The target was the dynein light chain from Paragonimus, and the binder was a nanobody. Both chains are numbered sequentially.

Target sequence: MQDNSSHELNSETAFIELNEMPVGMQADAVRFTVDAMNKNHDEGIVAAYVKRVFDRTYEPSWHCVVGRNFGSCVGHEGRSFTYFYLRENAVLLFKCG

Starting binder sequence: DVQLVESGGGLVQPGGSLRLSCAASGDSYSPIRMGWYRQAPGKQRELVATIPSYERTNYADSVKGRFTISRDNAKNTVYLQMNSLRPEDTAVYYCNADQLTIDGSEIDYWGQGTLVTVSS

Folding the sequences together gives this model.
């Protein structure tokens, strides 16, 4: 059996499509997205949570989009961009501003 | 709710070392930041060190080079290694964690504190 410490990191796998942030920061993006999705399935609420957590953890201004199917083209600061799939959603998270 | 339990305080001579631990238990959202604060008798609580989930540790000037904050995600525990202790480090040390909930509320959790006494 797995122990308690590995459940949250290994119980949910994101498919990383494009990442331009440090490994630890990207791990946070997935972890906090999982936290939010476990509490609410509304994409806008999940995006708001992840954006707010990143603003407080990594300083403003972060932007987050969560949805099943969307196109995007954004400018972002260096080392501050990730785009991944989790469950049935794409998640775009980046810093600009 | 999250409960924070500190341990590792005690009496130590100047120049000595102690290692404080803070275990987080209970439900829910990952803390966005954990840290240590201290309060000496008759003084206001002051920041000692903070650790977000990656890289950006922050220390009070008075402890830089002597104290090291670290975390063990597997045990949901944050540590404070205190070296080269001085009498002015005598205080109650409190663990703190900040959590953001889905509805946008910020919740701070505090432990009950652990006493560190640095005395001859």
């Amino acid at each position: 059996m797995q122990d308690n410490s590995s459940h949250e990191l290994n119980s949910e796998t994101a498919f990383i499509e494009l990442n331009e942030m440090p490994v630890g920061m990207q791990a946070d993006a997935v972890r906090f997205t999982v936290d939010a999705m476990n509490k609410n399935h509304d994409e806008g609420i999940v995006a708001a949570y992840v954006k707010r957590v990143f603003d407080r953890t990594y300083e403003p201004s972060w932007h987050c989009v969560v949805g099943r199917n969307f196109g995007s083209c954004v400018g972002h600061e260096g080392r501050s961009f990730t785009y991944f799939y989790l469950r049935e959603n794409a998640v775009l998270l980046f810093k600009c501003g | 709710d999250v409960q924070l339990v500190e341990s590792g305080g005690g009496l130590v001579q100047p120049g000595g070392s102690l290692r404080l631990s803070c275990a987080a238990s209970g439900d829910s959202y990952s803390p966005i930041r954990m840290g240590w604060y201290r309060q000496a008798p008759g003084k206001q609580r002051e920041l000692v060190a903070t650790i977000p989930s990656y890289e950006r540790t922050n220390y009070a000037d008075s402890v830089k080079g002597r104290f090291t904050i670290s975390r063990d995600n597997a045990k949901n525990t944050v540590y404070l290694q205190m070296n080269s202790l001085r009498p002015e480090d005598t205080a109650v040390y409190y663990c703190n964690a900040d959590q953001l909930t889905i509805d946008g509320s910020e919740i701070d959790y505090w432990g009950q504190g652990t006493l560190v006494t640095v005395s001859s």

Structures and binding changes alike were computed, the latter from how a structure prediction model rated each interface; nothing was measured in the lab.

The first mutant carried a single swap, D103K, in CDR3 of the binder. D103 sat at the edge of the interface, making only marginal contact with the target's R52. Predicted affinity was essentially unchanged, and the starting design remained the current lead. K103 stayed just as marginal to R52. Reversing the charge altered little, which suggests that this position was too peripheral for its charge to matter much.

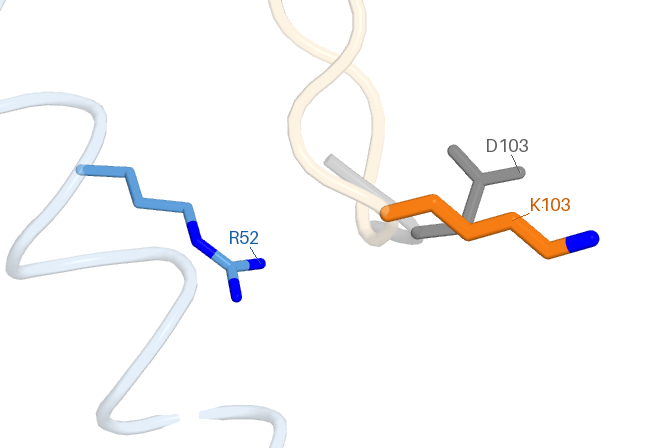
Close-up of D103K beside the target's R52, with the old side chain in gray, the new one in orange and the target in blue. Each close-up shows one of several predicted models, with close polar atoms joined by dashes; only those that persist from model to model count as bonds in the text.

The next mutant combined I32P in CDR1 with E106G in CDR3. In the current lead, I32 packed against the target's F32, V53 and R56, while E106 formed a salt bridge with the target's R56. There was a large predicted loss, and the mutant was not carried forward. The model could not place the complex with confidence, so there were no new contacts to read. Both swaps removed side chains that had touched the target, I32 by packing and E106 by charge, which may explain the result, but their shares cannot be separated.

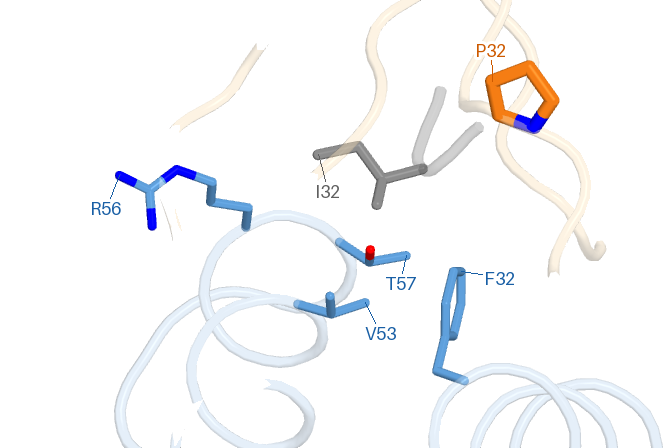
Close-up of I32P laid onto the earlier design's pose, with the target's F32, V53, R56 and T57.

Two swaps followed together: S53G in CDR2 and L100I in CDR3. S53 had hydrogen-bonded to the target's D28. L100 had packed on R52 and V53 of the target, with its backbone hydrogen-bonded to Y49. Predicted affinity increased plainly, and this mutant became the current lead. G53 kept only light contact with D28, T57 and Y58, whereas I100 kept the backbone bond and packed on Y49, R52, V53 and R56. Elsewhere, the binder's own R56 gained a side-chain hydrogen bond to the backbone of the target's T57. The wider apolar packing at position 100 probably helped, although the pair was never split.

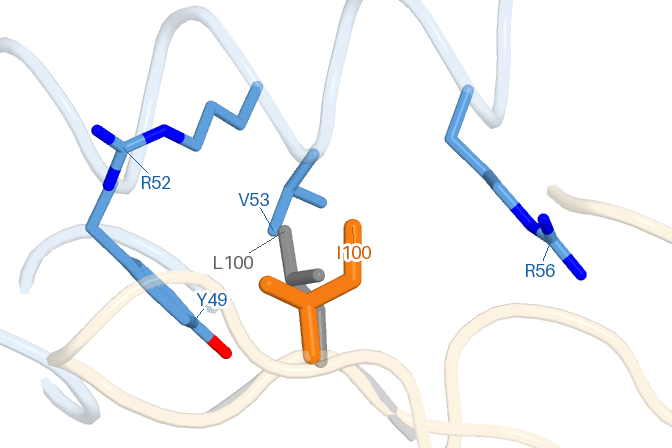
Close-up of L100I with the target's Y49, R52, V53 and R56.

A triple mutant then joined R33K in CDR1 with I102R and G104R in CDR3. R33 lay close to the target's R56, a residue of like charge. I102 packed on the target's A36, K39, I45 and Y49, and G104 lightly touched R52. Predicted affinity was far lower, so the current lead stood. No confident placement emerged, and no contacts could be compared. One plausible factor is that I102R put a charge where an apolar side chain had packed, but the three swaps cannot be told apart.

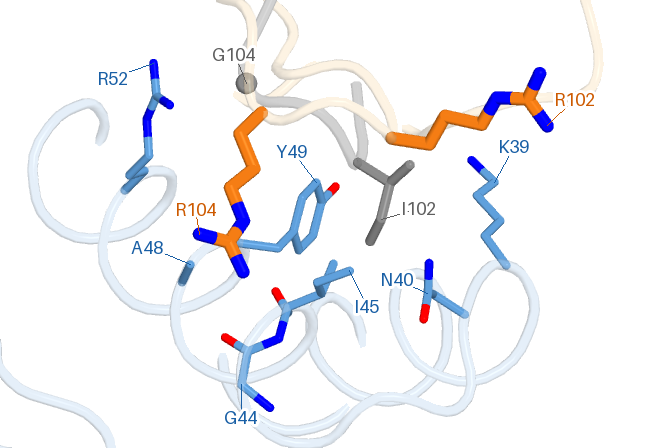
Close-up of I102R and G104R with the target's K39, N40, G44, I45, A48, Y49 and R52.

R56E, in CDR2, was tested alone. The binder's R56 hydrogen-bonded to the backbone of the target's T57, packed on Y58 and formed a salt bridge with E59. The computed result was level with the current lead, which was retained. E56 held no steady contact with the target, as expected for an acid facing the acidic E59, and the binder's Y54 stopped packing on M25. Losing all of R56's contacts at so little predicted cost suggests that they contributed little.

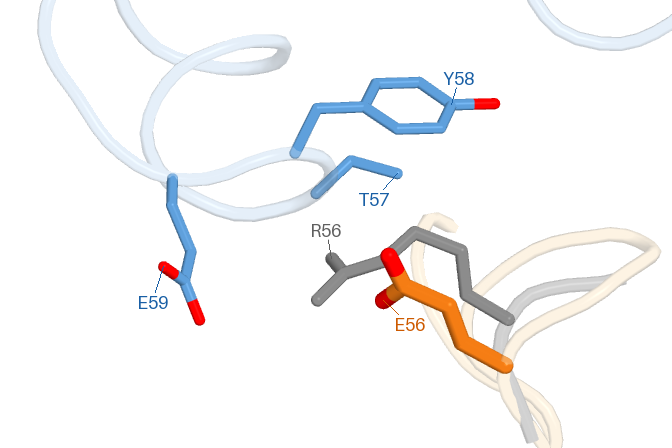
Close-up of R56E with the target's T57, Y58 and E59.

The following mutant paired Y54A in CDR2 with I100W in CDR3. Y54 packed on the target's P22, G24, M25 and Y58, with a backbone hydrogen bond to Y58; I100 held the packing and backbone bond described above. A predicted loss resulted, and the current lead was kept. A54 packed only on G24, though its backbone now bonded to both D28 and Y58. W100 kept the backbone bond to Y49 but packed only on V53 and R56. New contacts also appeared from the binder's P31 to the target's R31, and from E55 to P22 and G24. They evidently did not compensate, and the loss of apolar and aromatic packing is the likeliest reason, with neither swap isolated.

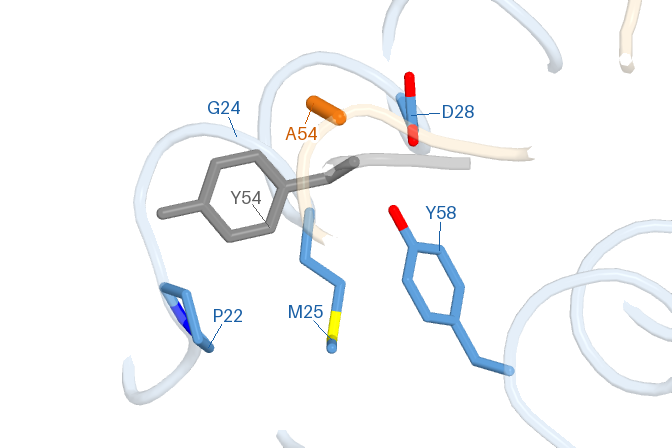
Close-up of Y54A with the target's P22, G24, M25, D28 and Y58.

G53L and R56L in CDR2 were next combined with I102P in CDR3. G53 only grazed the target's D28, T57 and Y58; the binder's R56 made its bonds to T57 and E59 and packed on Y58; I102 packed on A36, K39, I45 and Y49. The model returned a much lower predicted affinity, leaving the current lead in place. The pose was not confident, so the contacts cannot assign a cause. Proline at 102 is a reasonable suspect, since it is smaller than isoleucine and constrains the backbone.

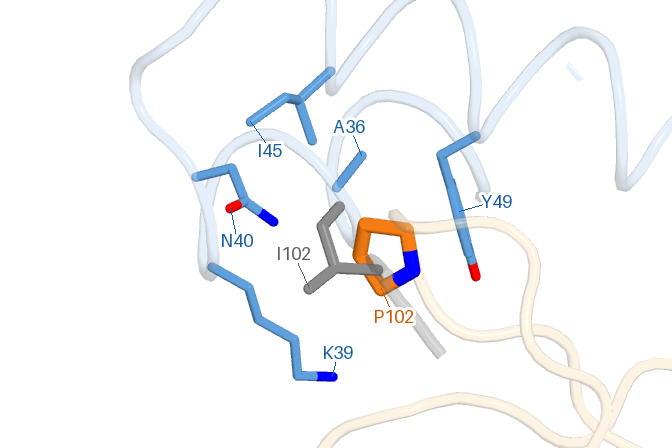
Close-up of I102P with the target's A36, K39, N40, I45 and Y49.

G104N was a lone CDR3 swap at a position that lightly touched the target's R52. Predicted affinity held steady, and the current lead did not change. N104 packed on R52, while the binder's R56 lost its hydrogen bond to the backbone of T57. A small polar side chain seems to have been tolerated here without adding anything clear.

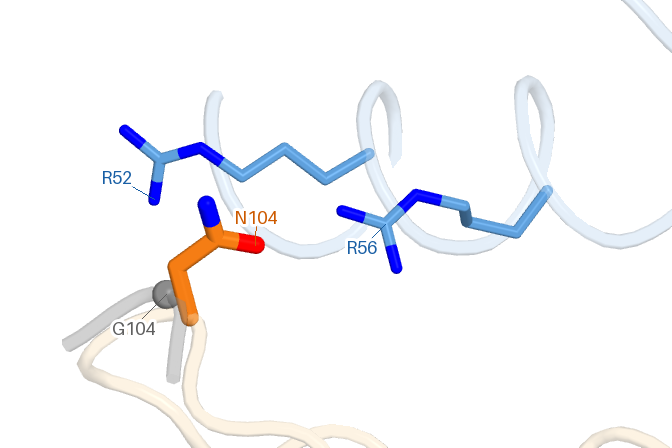
Close-up of G104N with the target's R52 and R56.

Another triple mutant brought together D27S and S30K in CDR1 and D103N in CDR3. D27 lay loosely near the target's K39. S30 packed on R31, hydrogen-bonded to R31 and D35, and made a backbone bond to D35. D103 touched R52 only marginally. Predicted affinity fell sharply, and the mutant was set aside. With no reliable pose, the cause remains open; S30K may have mattered, because it set a positive charge beside the target's R31.

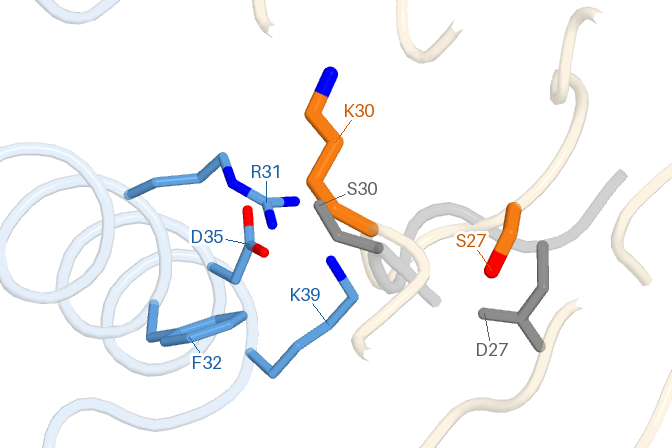
Close-up of S30K and D27S with the target's R31, F32, D35 and K39.

P31T in CDR1 was then joined by G53D and R56P in CDR2. P31 lightly touched the target's R31 and F32, G53 lay near D28, T57 and Y58, and the binder's R56 engaged T57, Y58 and E59. The outcome was a severe predicted loss, with the current lead unaltered. Again the complex could not be placed with confidence. G53D brought an acid close to the target's acidic D28, a possible contributor that the combination does not isolate.

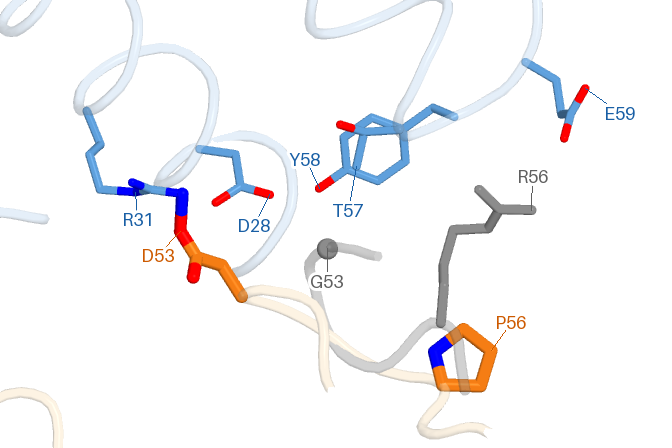
Close-up of G53D and R56P with the target's D28, R31, T57, Y58 and E59.

P52K changed one CDR2 residue. P52 made only slight contact with the target's T57. Here the model gave a clear predicted gain, and the mutant became the current lead. The side chain of K52 hydrogen-bonded to the backbone of the target's R56 and packed on T57, while the binder's D27 gained a salt bridge with K39. Because the swap stood alone, the improvement can be credited to it; lysine probably helped by supplying a long polar side chain where proline had none.

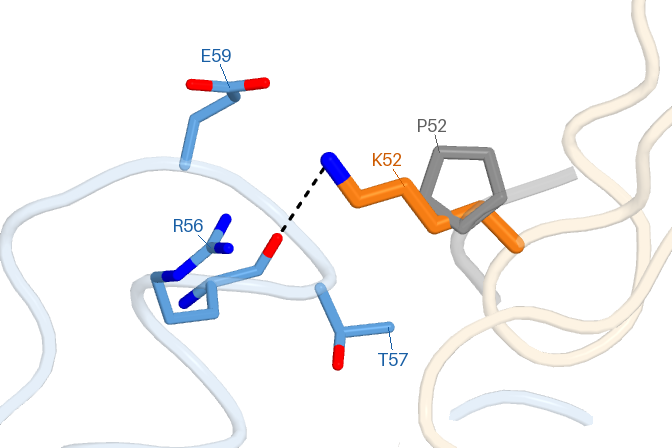
Close-up of P52K with the target's R56, T57 and E59.

Y29F, in CDR1, removed one hydroxyl group from a tyrosine that packed on the target's K39 and Y49. Predicted affinity decreased, and the current lead was retained. F29 held no steady contact. Nearby, D27 lost its salt bridge with K39, and S30 lost its packing on R31 and its backbone bond to D35, though it now packed on D35. These losses fit the result, but the contacts do not show why removing the hydroxyl would cause them.

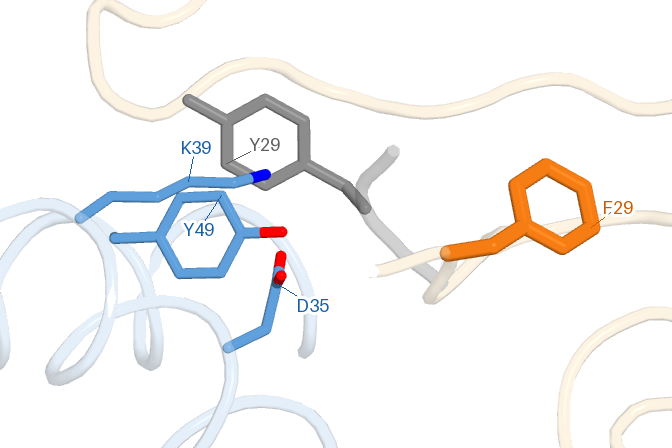
Close-up of Y29F with the target's D35, K39 and Y49.

Position 29 was changed again in Y29D, this time alongside I100F in CDR3. Y29 packed on K39 and Y49, and I100 packed on Y49, R52, V53 and R56 with its backbone bonded to Y49. The pair had lower predicted affinity than the current lead, which stayed. D29 formed a salt bridge with K39 but also sat against D35, another acid. F100 packed on the same four residues without the backbone bond. The binder's I32 and D98 gained contacts with the target's R56, R33 came close to that like-charged residue, and K52 no longer packed on T57. Like charges at position 29 and the missing bond at 100 may both have contributed.

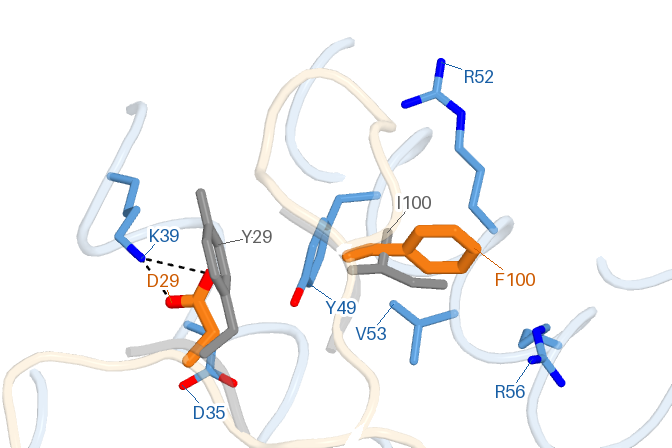
Close-up of I100F and Y29D with the target's D35, K39, Y49, R52, V53 and R56.

R56K kept the positive charge at the CDR2 position whose arginine contacted the target's T57, Y58 and E59. Predicted affinity barely moved, and the current lead remained. K56 preserved the salt bridge with E59 but not the other contacts, and K52 lost its hydrogen bond to the backbone of the target's R56. As with the earlier glutamate, the predictions seemed largely indifferent to what this side chain offered.

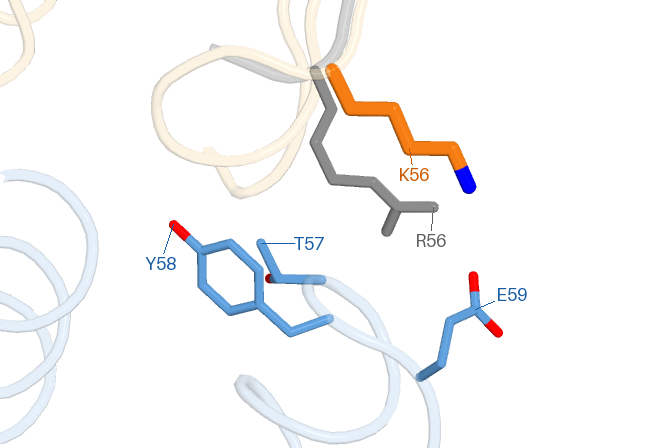
Close-up of R56K with the target's T57, Y58 and E59.

I100D tested an acid alone at the CDR3 position that packed on Y49, R52, V53 and R56. This was a predicted loss, so the current lead was unchanged. D100 kept the backbone bond to Y49 and formed salt bridges with both R52 and R56, yet it packed only on V53 and R56. I32, T101 and E106 of the binder also gained contacts with the target's arginines. The likely reason is that the new charge pairs did not repay the loss of apolar packing.

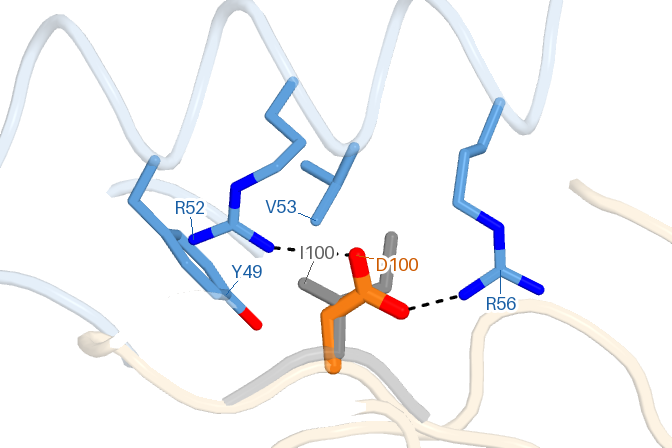
Close-up of I100D with the target's Y49, R52, V53 and R56.

R56F replaced the same CDR2 arginine, with its contacts to T57, Y58 and E59, by an aromatic residue. Its predicted affinity matched that of the current lead, which was kept. F56 packed on Y58 alone, while K52 formed a salt bridge with E59. That new charge pair may have offset the one lost from R56.

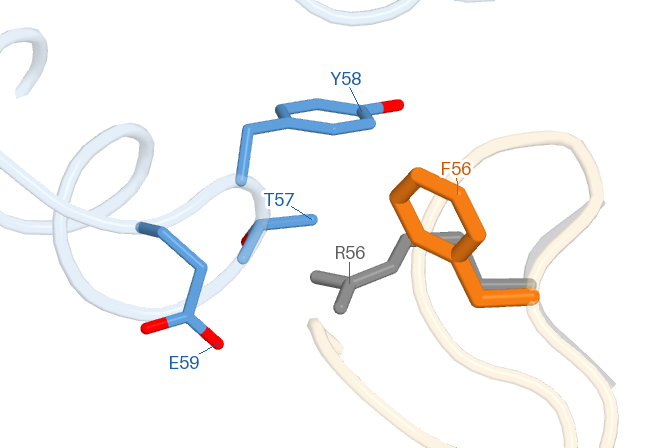
Close-up of R56F with the target's T57, Y58 and E59.

Y29F returned in a triple mutant with R56I in CDR2 and Q99I in CDR3. Y29 packed on K39 and Y49, the binder's R56 engaged T57, Y58 and E59, and Q99 had no steady contact. Predicted affinity was plainly higher, making this mutant the current lead. F29 now packed on D35, K39 and Y49, and I56 packed on Y58. K52 exchanged its hydrogen bond to the backbone of the target's R56 for a salt bridge with E59, while I102 stopped packing on K39. I99 still touched nothing steadily. Since Y29F alone had lowered predicted affinity, its effect appears to depend on its companions, but the contacts do not reveal which one mattered.

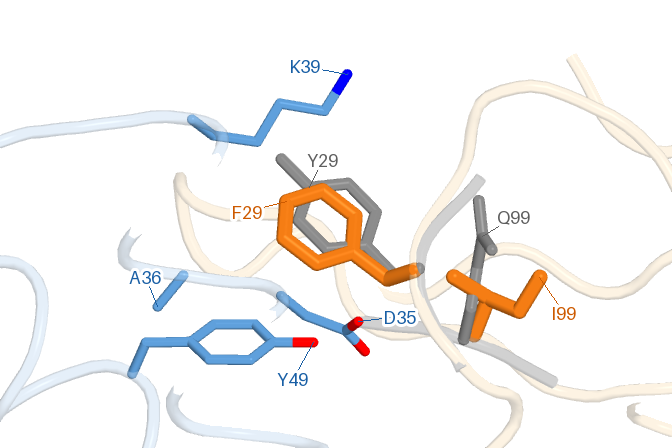
Close-up of Y29F and Q99I with the target's D35, A36, K39 and Y49.

This triple mutant was the best design overall, with a large predicted gain over the start. It carried Y29F, P52K, S53G, R56I, Q99I and L100I.

Final binder sequence: DVQLVESGGGLVQPGGSLRLSCAASGDSFSPIRMGWYRQAPGKQRELVATIKGYEITNYADSVKGRFTISRDNAKNTVYLQMNSLRPEDTAVYYCNADIITIDGSEIDYWGQGTLVTVSS

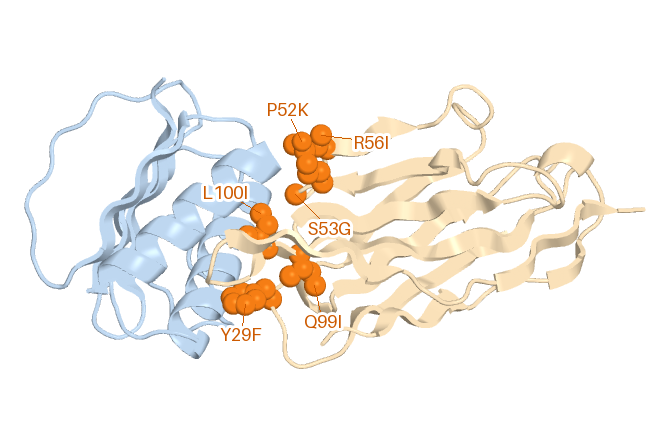
The whole final complex, with the target in pale blue, the binder in pale orange and the side chains that differ from the start as orange spheres.

Taken together, the predictions favored an apolar CDR3 core on this target. Position 100 suited isoleucine, packed against Y49, V53 and R56: aspartate alone lowered predicted affinity, and tryptophan and phenylalanine did so in combinations. Isoleucine at 102 filled a site lined by A36, I45 and Y49; arginine and proline there appeared only in mutants with large predicted losses. In CDR2, tyrosine at 54 offered broad packing around P22, G24, M25 and Y58, and lysine at 52 gave the clearest single gain, reaching T57 and either the backbone of R56 or the side chain of E59.

In CDR1, an aromatic residue at 29 was favored, though phenylalanine's benefit depended on context. S30 was best left small and polar beside R31 and D35, and I32 apolar beside F32 and V53, but both lessons rest on combined swaps, as does keeping E106 to pair with the target's R56. Glycine at 53 arrived with a gain, while leucine and aspartate there came only in failing combinations. Position 56 tolerated glutamate, lysine and phenylalanine, so it looks like a place for variation rather than a source of affinity in these predictions; 103 and 104 also accepted single swaps. The main things to avoid were a charge at 100 and, more tentatively, charge or proline at 102, proline at 32 and a positive charge at 30.